# Exploring a minibinder's interface with FlgC

The target is the flagellar basal-body rod protein FlgC from Phyllobacteriaceae: MDPLKASMGVSGSALALQSLRMRVISENIANAEVAPVKPGDEPYQRKYVSFASMVDRSENITSVRLDKIGSFGNEFRLVSNPGHIAADENGMVKMPKVDMFMEMADMRETIRSYEANLQSMKRARSMISMAIDMMKG

The starting design is a 67-residue minibinder: KKELIKFFEETLEEIKKEKEAIEKILEKYKPKDKGHYELQELMYLAIKAMKESIELIKEIIEELKEA

A model of the two together, with the target as the first chain:
Amino acid sequence: MDPLKASMGVSGSALALQSLRMRVISENIANAEVAPVKPGDEPYQRKYVSFASMVDRSENITSVRLDKIGSFGNEFRLVSNPGHIAADENGMVKMPKVDMFMEMADMRETIRSYEANLQSMKRARSMISMAIDMMKG
Amino acid sequence: KKELIKFFEETLEEIKKEKEAIEKILEKYKPKDKGHYELQELMYLAIKAMKESIELIKEIIEELKEA
């Protein structure tokens, strides 16, 4: 009984964290080609999600939660576009440093992990439901 | 039991929030080539998975309240 409920709790926490990760990846994708408004401005900064362990002393349990959504800062790629309003004196525009191929791979991996946790939760729920059904006959 | 229900209610709200954020991004996303269409499809797949988890969690909450 308790291991199945613990499994549902772990899977639920993972679903919430991976949902956030999928949103962050989507933001990176949507902003990957957005140029700055004026010359010298920093473009969109790629975001990442990190997790941290948390110890709940009142319940004597350890869990994993969101640590932060961060960025590496001052990362960009220079693109020659002399006619662009944000082009500098050399005709270069600072564009977001987002590798769309890497974002796609990350999203696919995250979706797979999400679906695995969803199936794990379904299995735990089904086993609990069967135990209850056996009791009520 | 009430602690578990509260946990799942909070989880549900977090997933809903993130799904809605992705939906807004997808509404404004304008694919321009094959790579962009693949990215759009991935966001749609993420939304579909999140919809399924939302429904599952709603059912779990209802079952916990009735047990």

The site is largely helical. The binder's first helix follows the target from Met8 and Gly12 to Arg23 and Glu27. Its second lies along target Met104, Ile111, Tyr114 and Leu118, a mostly nonpolar strip leading to the charged Lys122 and Arg125.

All structures and outcomes here are computed predictions, not laboratory measurements. Each round makes substitutions in the running best binder, initially the starting design, and they carry forward only if it improves.

## Round 1

Might the E14D+E38V+E52D variant be expected to bind the target more poorly?

Result: No; predicted binding is similar. Binder Val38 packs against target Met104 as the glutamate did. The shorter aspartates at 14 and 52 only graze target Ala16 and Leu118, and the salt bridge to target Lys122 disappears, suggesting that this charge pair is dispensable.

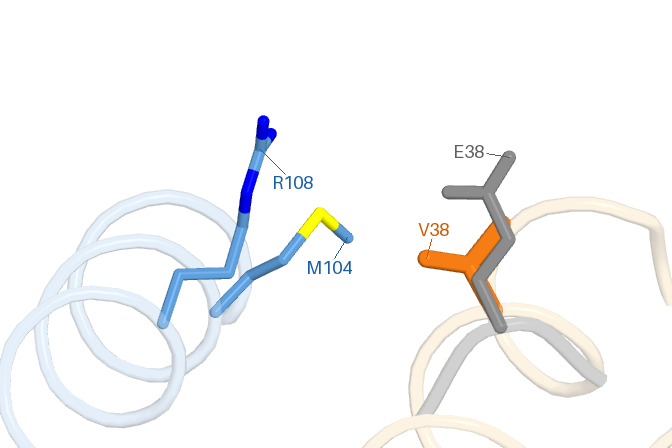
E38V beside target Met104 and Arg108, with the old side chain gray, the new one orange and target residues blue. Here and below, any dashes link polar atoms that lie close in one sampled model; some don't hold up in repeat predictions, and the text doesn't count them.

## Round 2

Is the F8L+T11V+L39A variant predicted to bind more tightly than the running best?

Result: Yes, more tightly in the model, and it becomes the running best. Binder Leu8 retains the contact with target Met8, which binder Leu4 now joins. Binder Val11 covers target Gly12 as threonine did, while binder Ala39 keeps target Ile29 and Met104 but gives up Met100.

Trading a hydroxyl for a methyl may suit the surface over a glycine, and smaller side chains may let the helices settle together. No one substitution can be given the credit.

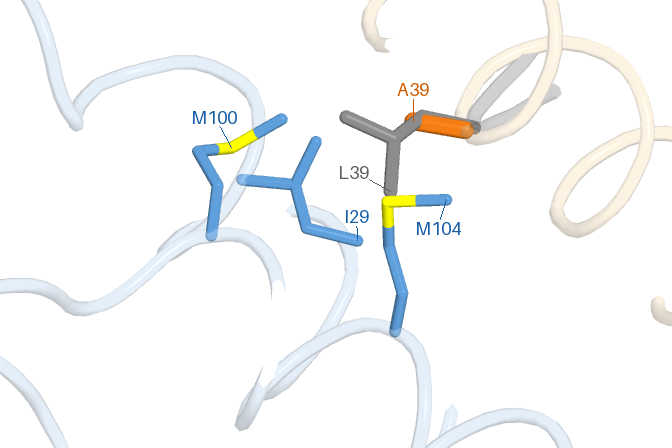
L39A with target Ile29, Met100 and Met104.

## Round 3

How would E14T+L42I change the interaction with the target?

Result: It likely wouldn't change the predicted binding. Binder Thr14 takes over the contact with target Ala16, and binder Ile42, as nonpolar as leucine, still meets target Met104, Met107 and Arg108. Binder Ala39 loses touch with target Ile29.

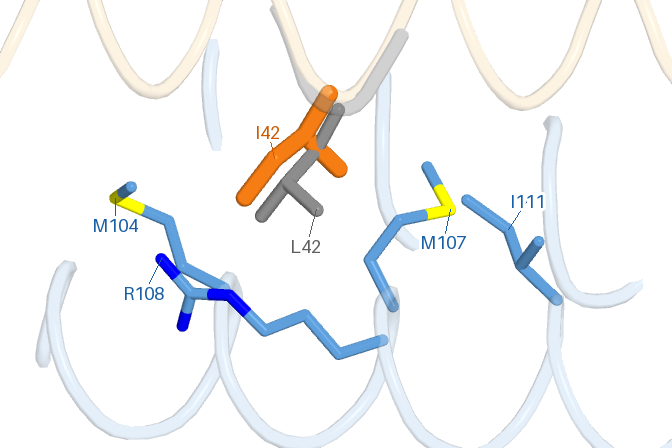
L42I with target Met104, Met107, Arg108 and Ile111.

## Round 4

Is L42I+S53A harmful or helpful to the modelled complex?

Result: Neither; it is roughly neutral. Binder Ile42 again keeps leucine's partners. Without serine's hydroxyl, binder Ala53 loses the hydrogen bond to target Tyr114 but still rests against it, so that bond appears optional.

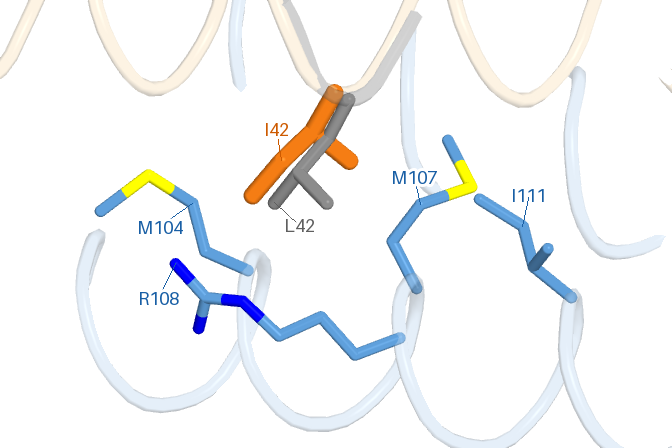
L42I amid target Met104, Met107, Arg108 and Ile111.

## Round 5

If we introduce A46S+E59A, should we expect the binder to improve?

Result: No, expect no meaningful change. Binder Ser46, nearly as small as alanine, fits against the same target Met22 and Ile111. Binder Ala59 gives up the salt bridge and packing with target Arg125, while binder Glu63 gains packing there, perhaps compensating.

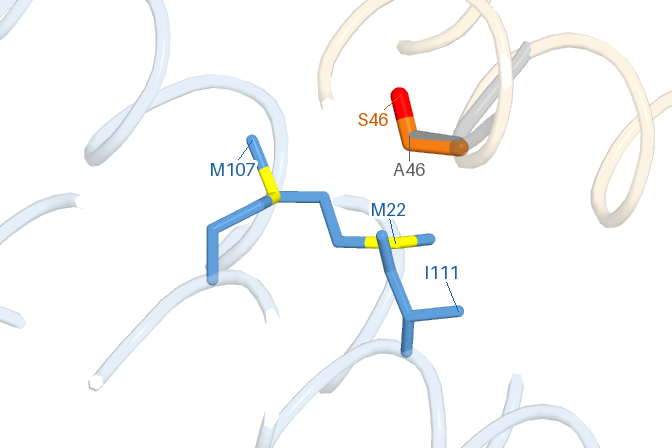
A46S with target Met22, Met107 and Ile111.

## Round 6

Might F7W+E52R+E63N be expected to weaken binding?

Result: No; binding is expected to be similar. The larger binder Trp7 adds target Met8 to Gly9 and Gly12, although binder Leu8 and Ile60 lose that methionine. Reversing the charge at binder position 52 moves its salt bridge from target Lys122 to Glu115. Binder Asn63 forfeits the bridge to target Arg125 and only brushes the nearby surface.

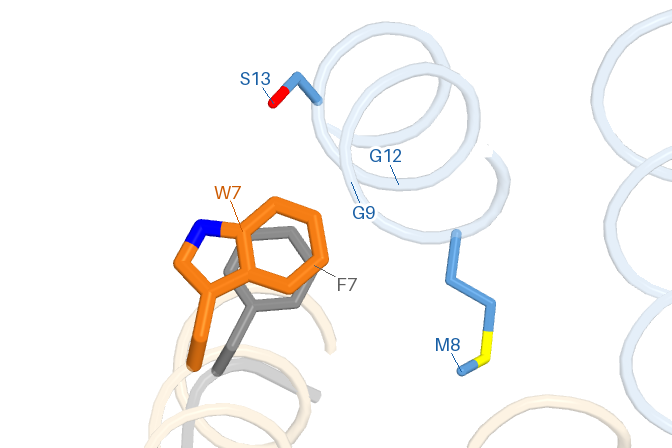
F7W with target Met8, Gly9, Gly12 and Ser13.

## Round 7

Does the K1N+E63Q variant bind more tightly in the model than the running best does?

Result: Yes, tighter binding is predicted, and both substitutions carry forward. Binder Gln63 exchanges the salt bridge with target Arg125 for packing against Ile128 and a hydrogen bond to Ser129. Binder Asn1 skims target Lys5, where lysine made no lasting contact.

Glutamine's neutral amide reaches farther than asparagine's, which may help it engage this end of the target helix. Removing a positive charge near target Lys5 could also contribute, and the two effects cannot be separated.

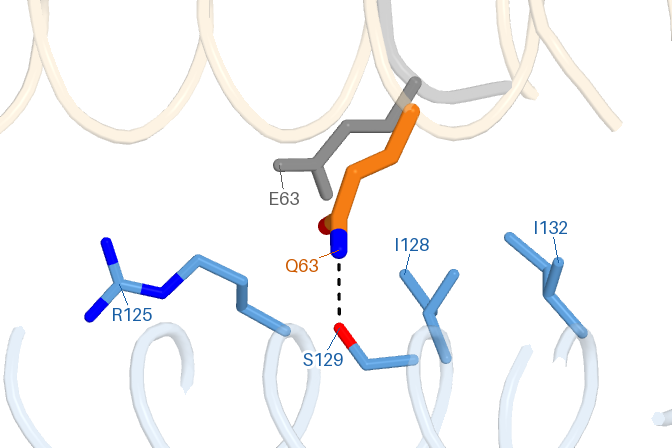
E63Q with target Arg125, Ile128, Ser129 and Ile132.

## Round 8

How would E38Q+E59S alter the predicted interaction?

Result: Probably very little. Binder position 38 stays at the fringe of target Met104, and the short, uncharged binder Ser59 loses the salt bridge to target Arg125. A new bridge links binder Glu3 to target Lys5.

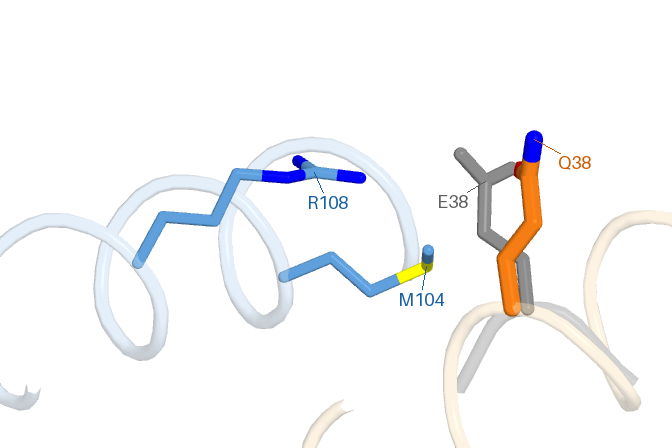
E38Q with target Met104 and Arg108.

## Round 9

Is E18R+L56H predicted to harm or help the complex?

Result: Neither; the effect is about neutral. Binder Arg18 loses the salt bridge to target Arg23 but keeps its packing and hydrogen-bonds to target Ser19 and the Ala16 backbone. Binder His56 trades contact with target Met121 for a hydrogen bond to Arg125. These gains and losses may cancel.

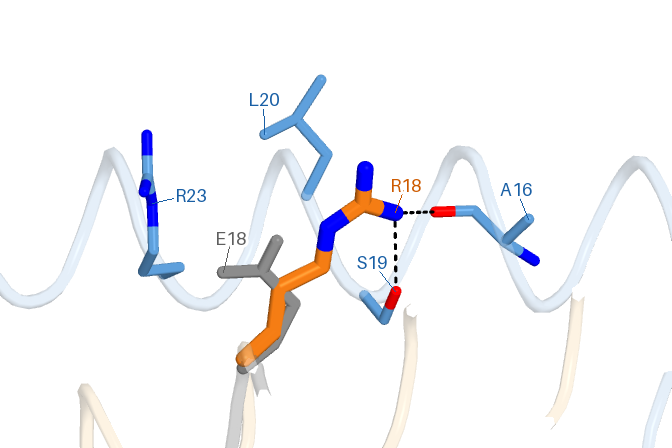
E18R with target Ala16, Ser19, Leu20 and Arg23.

## Round 10

Should we expect an improvement if we introduce E14D+L56K?

Result: No, expect much the same binding. Binder Asp14 again falls back from target Ala16. Binder Lys56 keeps target Leu118 and Lys122, plausibly through its hydrocarbon stem, but releases Met121 and Arg125. The contacts do not explain why this costs so little.

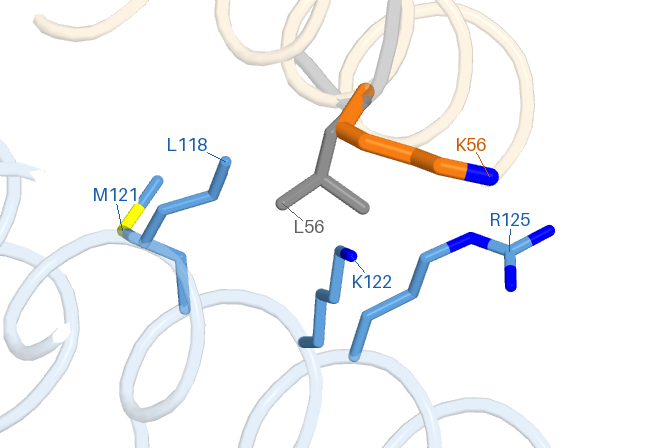
L56K with target Leu118, Met121, Lys122 and Arg125.

## Round 11

Might poorer binding be expected from F7V+E52Y+S53V?

Result: No; predicted binding holds level. The smaller binder Val7 leaves target Gly9 and Gly12. Binder Tyr52 keeps target Leu118 and lies against Lys122 in place of the salt bridge. Binder Val53 loses the hydrogen bond to target Tyr114 but packs among Leu15, Tyr114 and Leu118, possibly offsetting the missing ring at position 7.

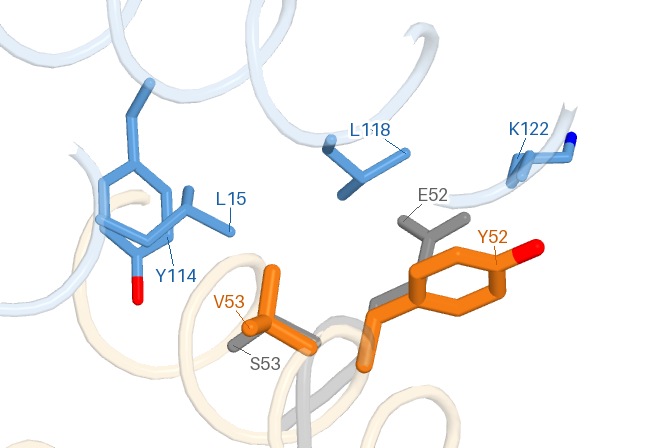
S53V and E52Y with target Leu15, Tyr114, Leu118 and Lys122.

## Round 12

Is I15V+I22V+L42I predicted to bind more tightly than the running best?

Result: No, about as tightly in the model. Binder Val15 settles against target Ser19, where isoleucine made only glancing contact. The shorter binder Val22 keeps target Arg23 and Ser26 but misses Met22, and binder Ile42 retains leucine's partners. All three stay nonpolar, which may explain the tolerance.

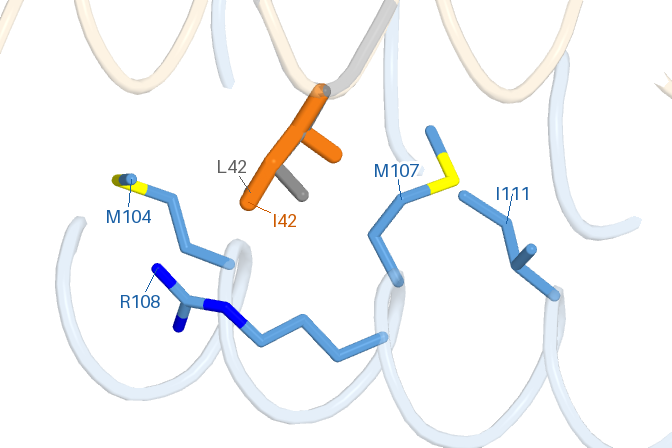
L42I beside target Met104, Met107, Arg108 and Ile111.

## Round 13

How would I15V+E18K affect the modelled interaction?

Result: It would likely stay the same. Binder Val15 makes only faint contacts this time. Binder Lys18 loses the salt bridge yet still lies across target Ser19, Leu20 and Arg23. Together with the arginine variant, this suggests that a long side chain matters more here than its charge.

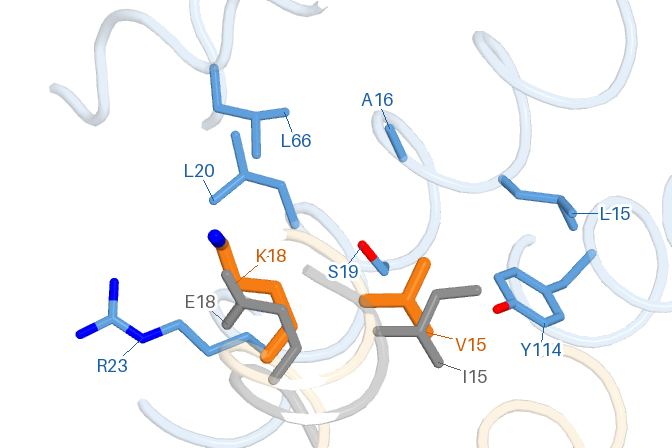
E18K and I15V with target residues including Leu15, Ser19, Leu20, Arg23 and Tyr114.

## Round 14

Is L42M+A46V+Q63F harmful or helpful to the complex?

Result: Neither, according to the prediction. Binder Met42 keeps leucine's contacts, and the larger binder Val46 adds target Met107. Binder Phe63 loses glutamine's hydrogen bond but spreads over target Arg125, Ile128, Ser129 and Ile132. Both glutamine and phenylalanine reach target Ile128, so packing may be what this position needs.

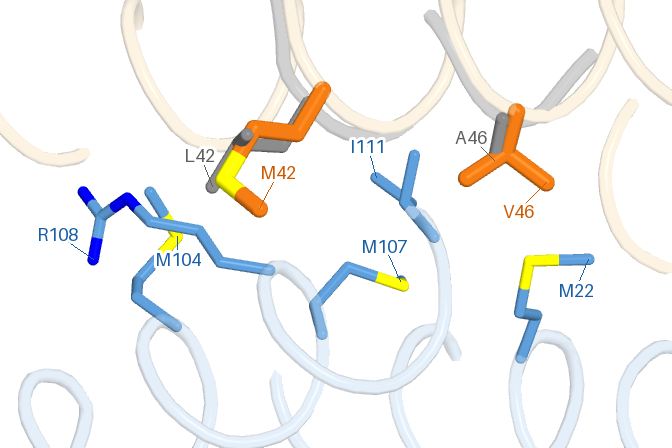
L42M and A46V with target Met22, Met104, Met107, Arg108 and Ile111.

## Round 15

If we introduce I22V+Y29F+S53A, should the binder improve?

Result: No, little change is expected. Binder Phe29 covers target Ile29 and Ala30 as tyrosine did, suggesting that the ring suffices. As before, binder Val22 loses target Met22, and binder Ala53 touches target Tyr114 without a hydrogen bond.

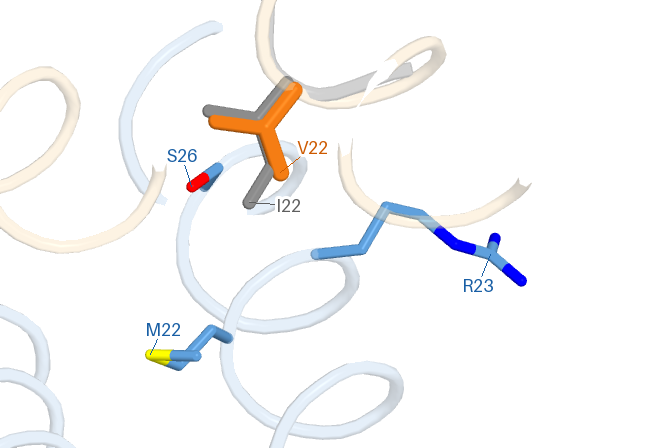
I22V with target Met22, Arg23 and Ser26.

## Round 16

Might the N1D+F7H+L45Q variant be expected to bind less well?

Result: No; similar binding is predicted. Binder Asp1 turns a light touch on target Lys5 into a salt bridge. Binder His7 loses target Gly12 but hydrogen-bonds to Ser13 and the Gly9 backbone. Binder position 45 remains marginal to target Ile111. The new polar bonds may only repay the cost of displacing water.

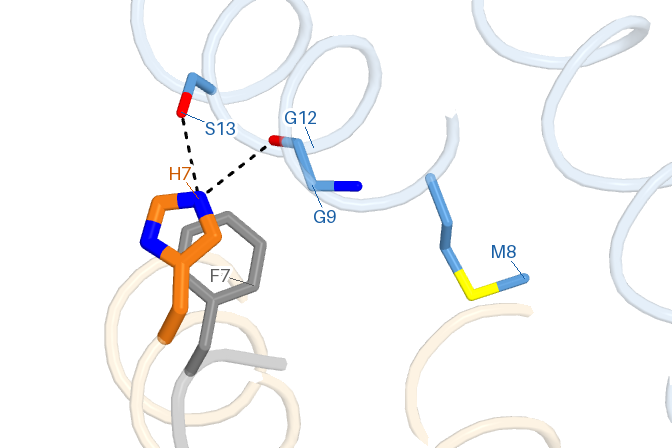
F7H with target Met8, Gly9, Gly12 and Ser13.

## Round 17

Does I15M+M50E+E66R give tighter predicted binding than the running best?

Result: No, it comes out about equal. Binder Glu50 keeps methionine's packing against target Met22 and Tyr114 and now hydrogen-bonds to Ser19, which may help accommodate its charge. Binder position 15 remains loosely engaged, and position 66 has no stable target contact with either charge.

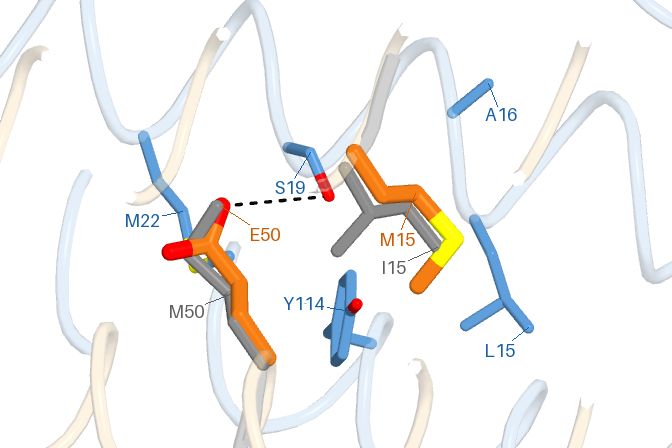
M50E and I15M with target Leu15, Ala16, Ser19, Met22 and Tyr114.

## Round 18

How would I22T+M50L change the interaction with the target?

Result: No real change is predicted. The smaller, more polar binder Thr22 loses target Met22 and only grazes Arg23 and Ser26, while binder Ile25 picks up that arginine, perhaps compensating. Binder Leu50 preserves methionine's contacts with target Ser19, Met22 and Tyr114.

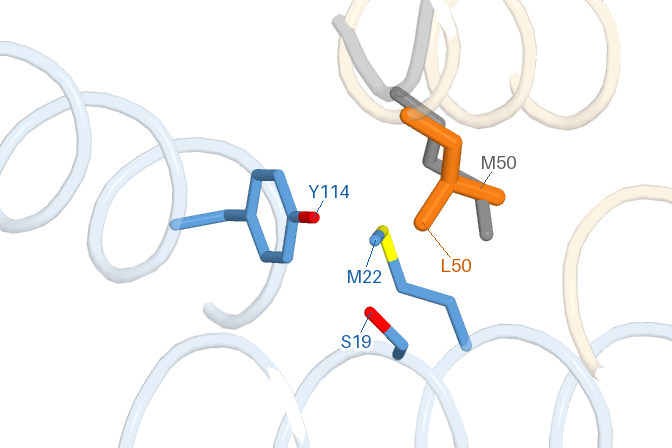
M50L with target Ser19, Met22 and Tyr114.

## The overall best design

The best design comes from round 7, carries K1N+F8L+T11V+L39A+E63Q, and is predicted to be far better than the start, with a confidently modelled interface.

Its sequence is: NKELIKFLEEVLEEIKKEKEAIEKILEKYKPKDKGHYEAQELMYLAIKAMKESIELIKEIIEQLKEA

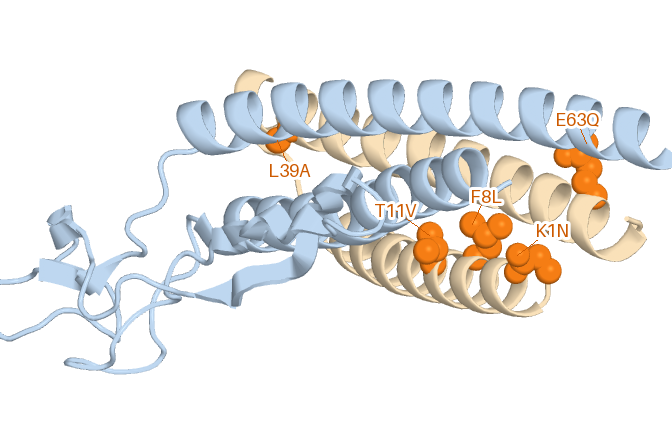
The whole final complex, with the target pale blue, the binder pale orange and side chains that differ from the start as orange spheres.

## What does this target want from a binder?

The predictions favor extended packing along both helices. On the first, binder Phe7 and Val11 cover the target's glycines, and binder Glu18, Ile22 and Ile25 follow target Ser19 to Glu27. On the second, binder Leu42, Ala46, Met50, Leu56 and Ile60 line the strip from target Met104 to Arg125. Leucine, isoleucine or methionine suits binder position 42, small residues suit 46 and 53, and long ones of either charge suit 18.

The favored changes come as two groups: modestly sized nonpolar residues in binder Leu8, Val11 and Ala39, and neutral amides in binder Asn1 and Gln63. Position 63 appears best served by a side chain that reaches target Ile128.

No variant is predicted to be clearly worse, so no side chain is ruled out. What to avoid is relying on an extra salt bridge or hydrogen bond alone, since these often come and go with little change in predicted binding.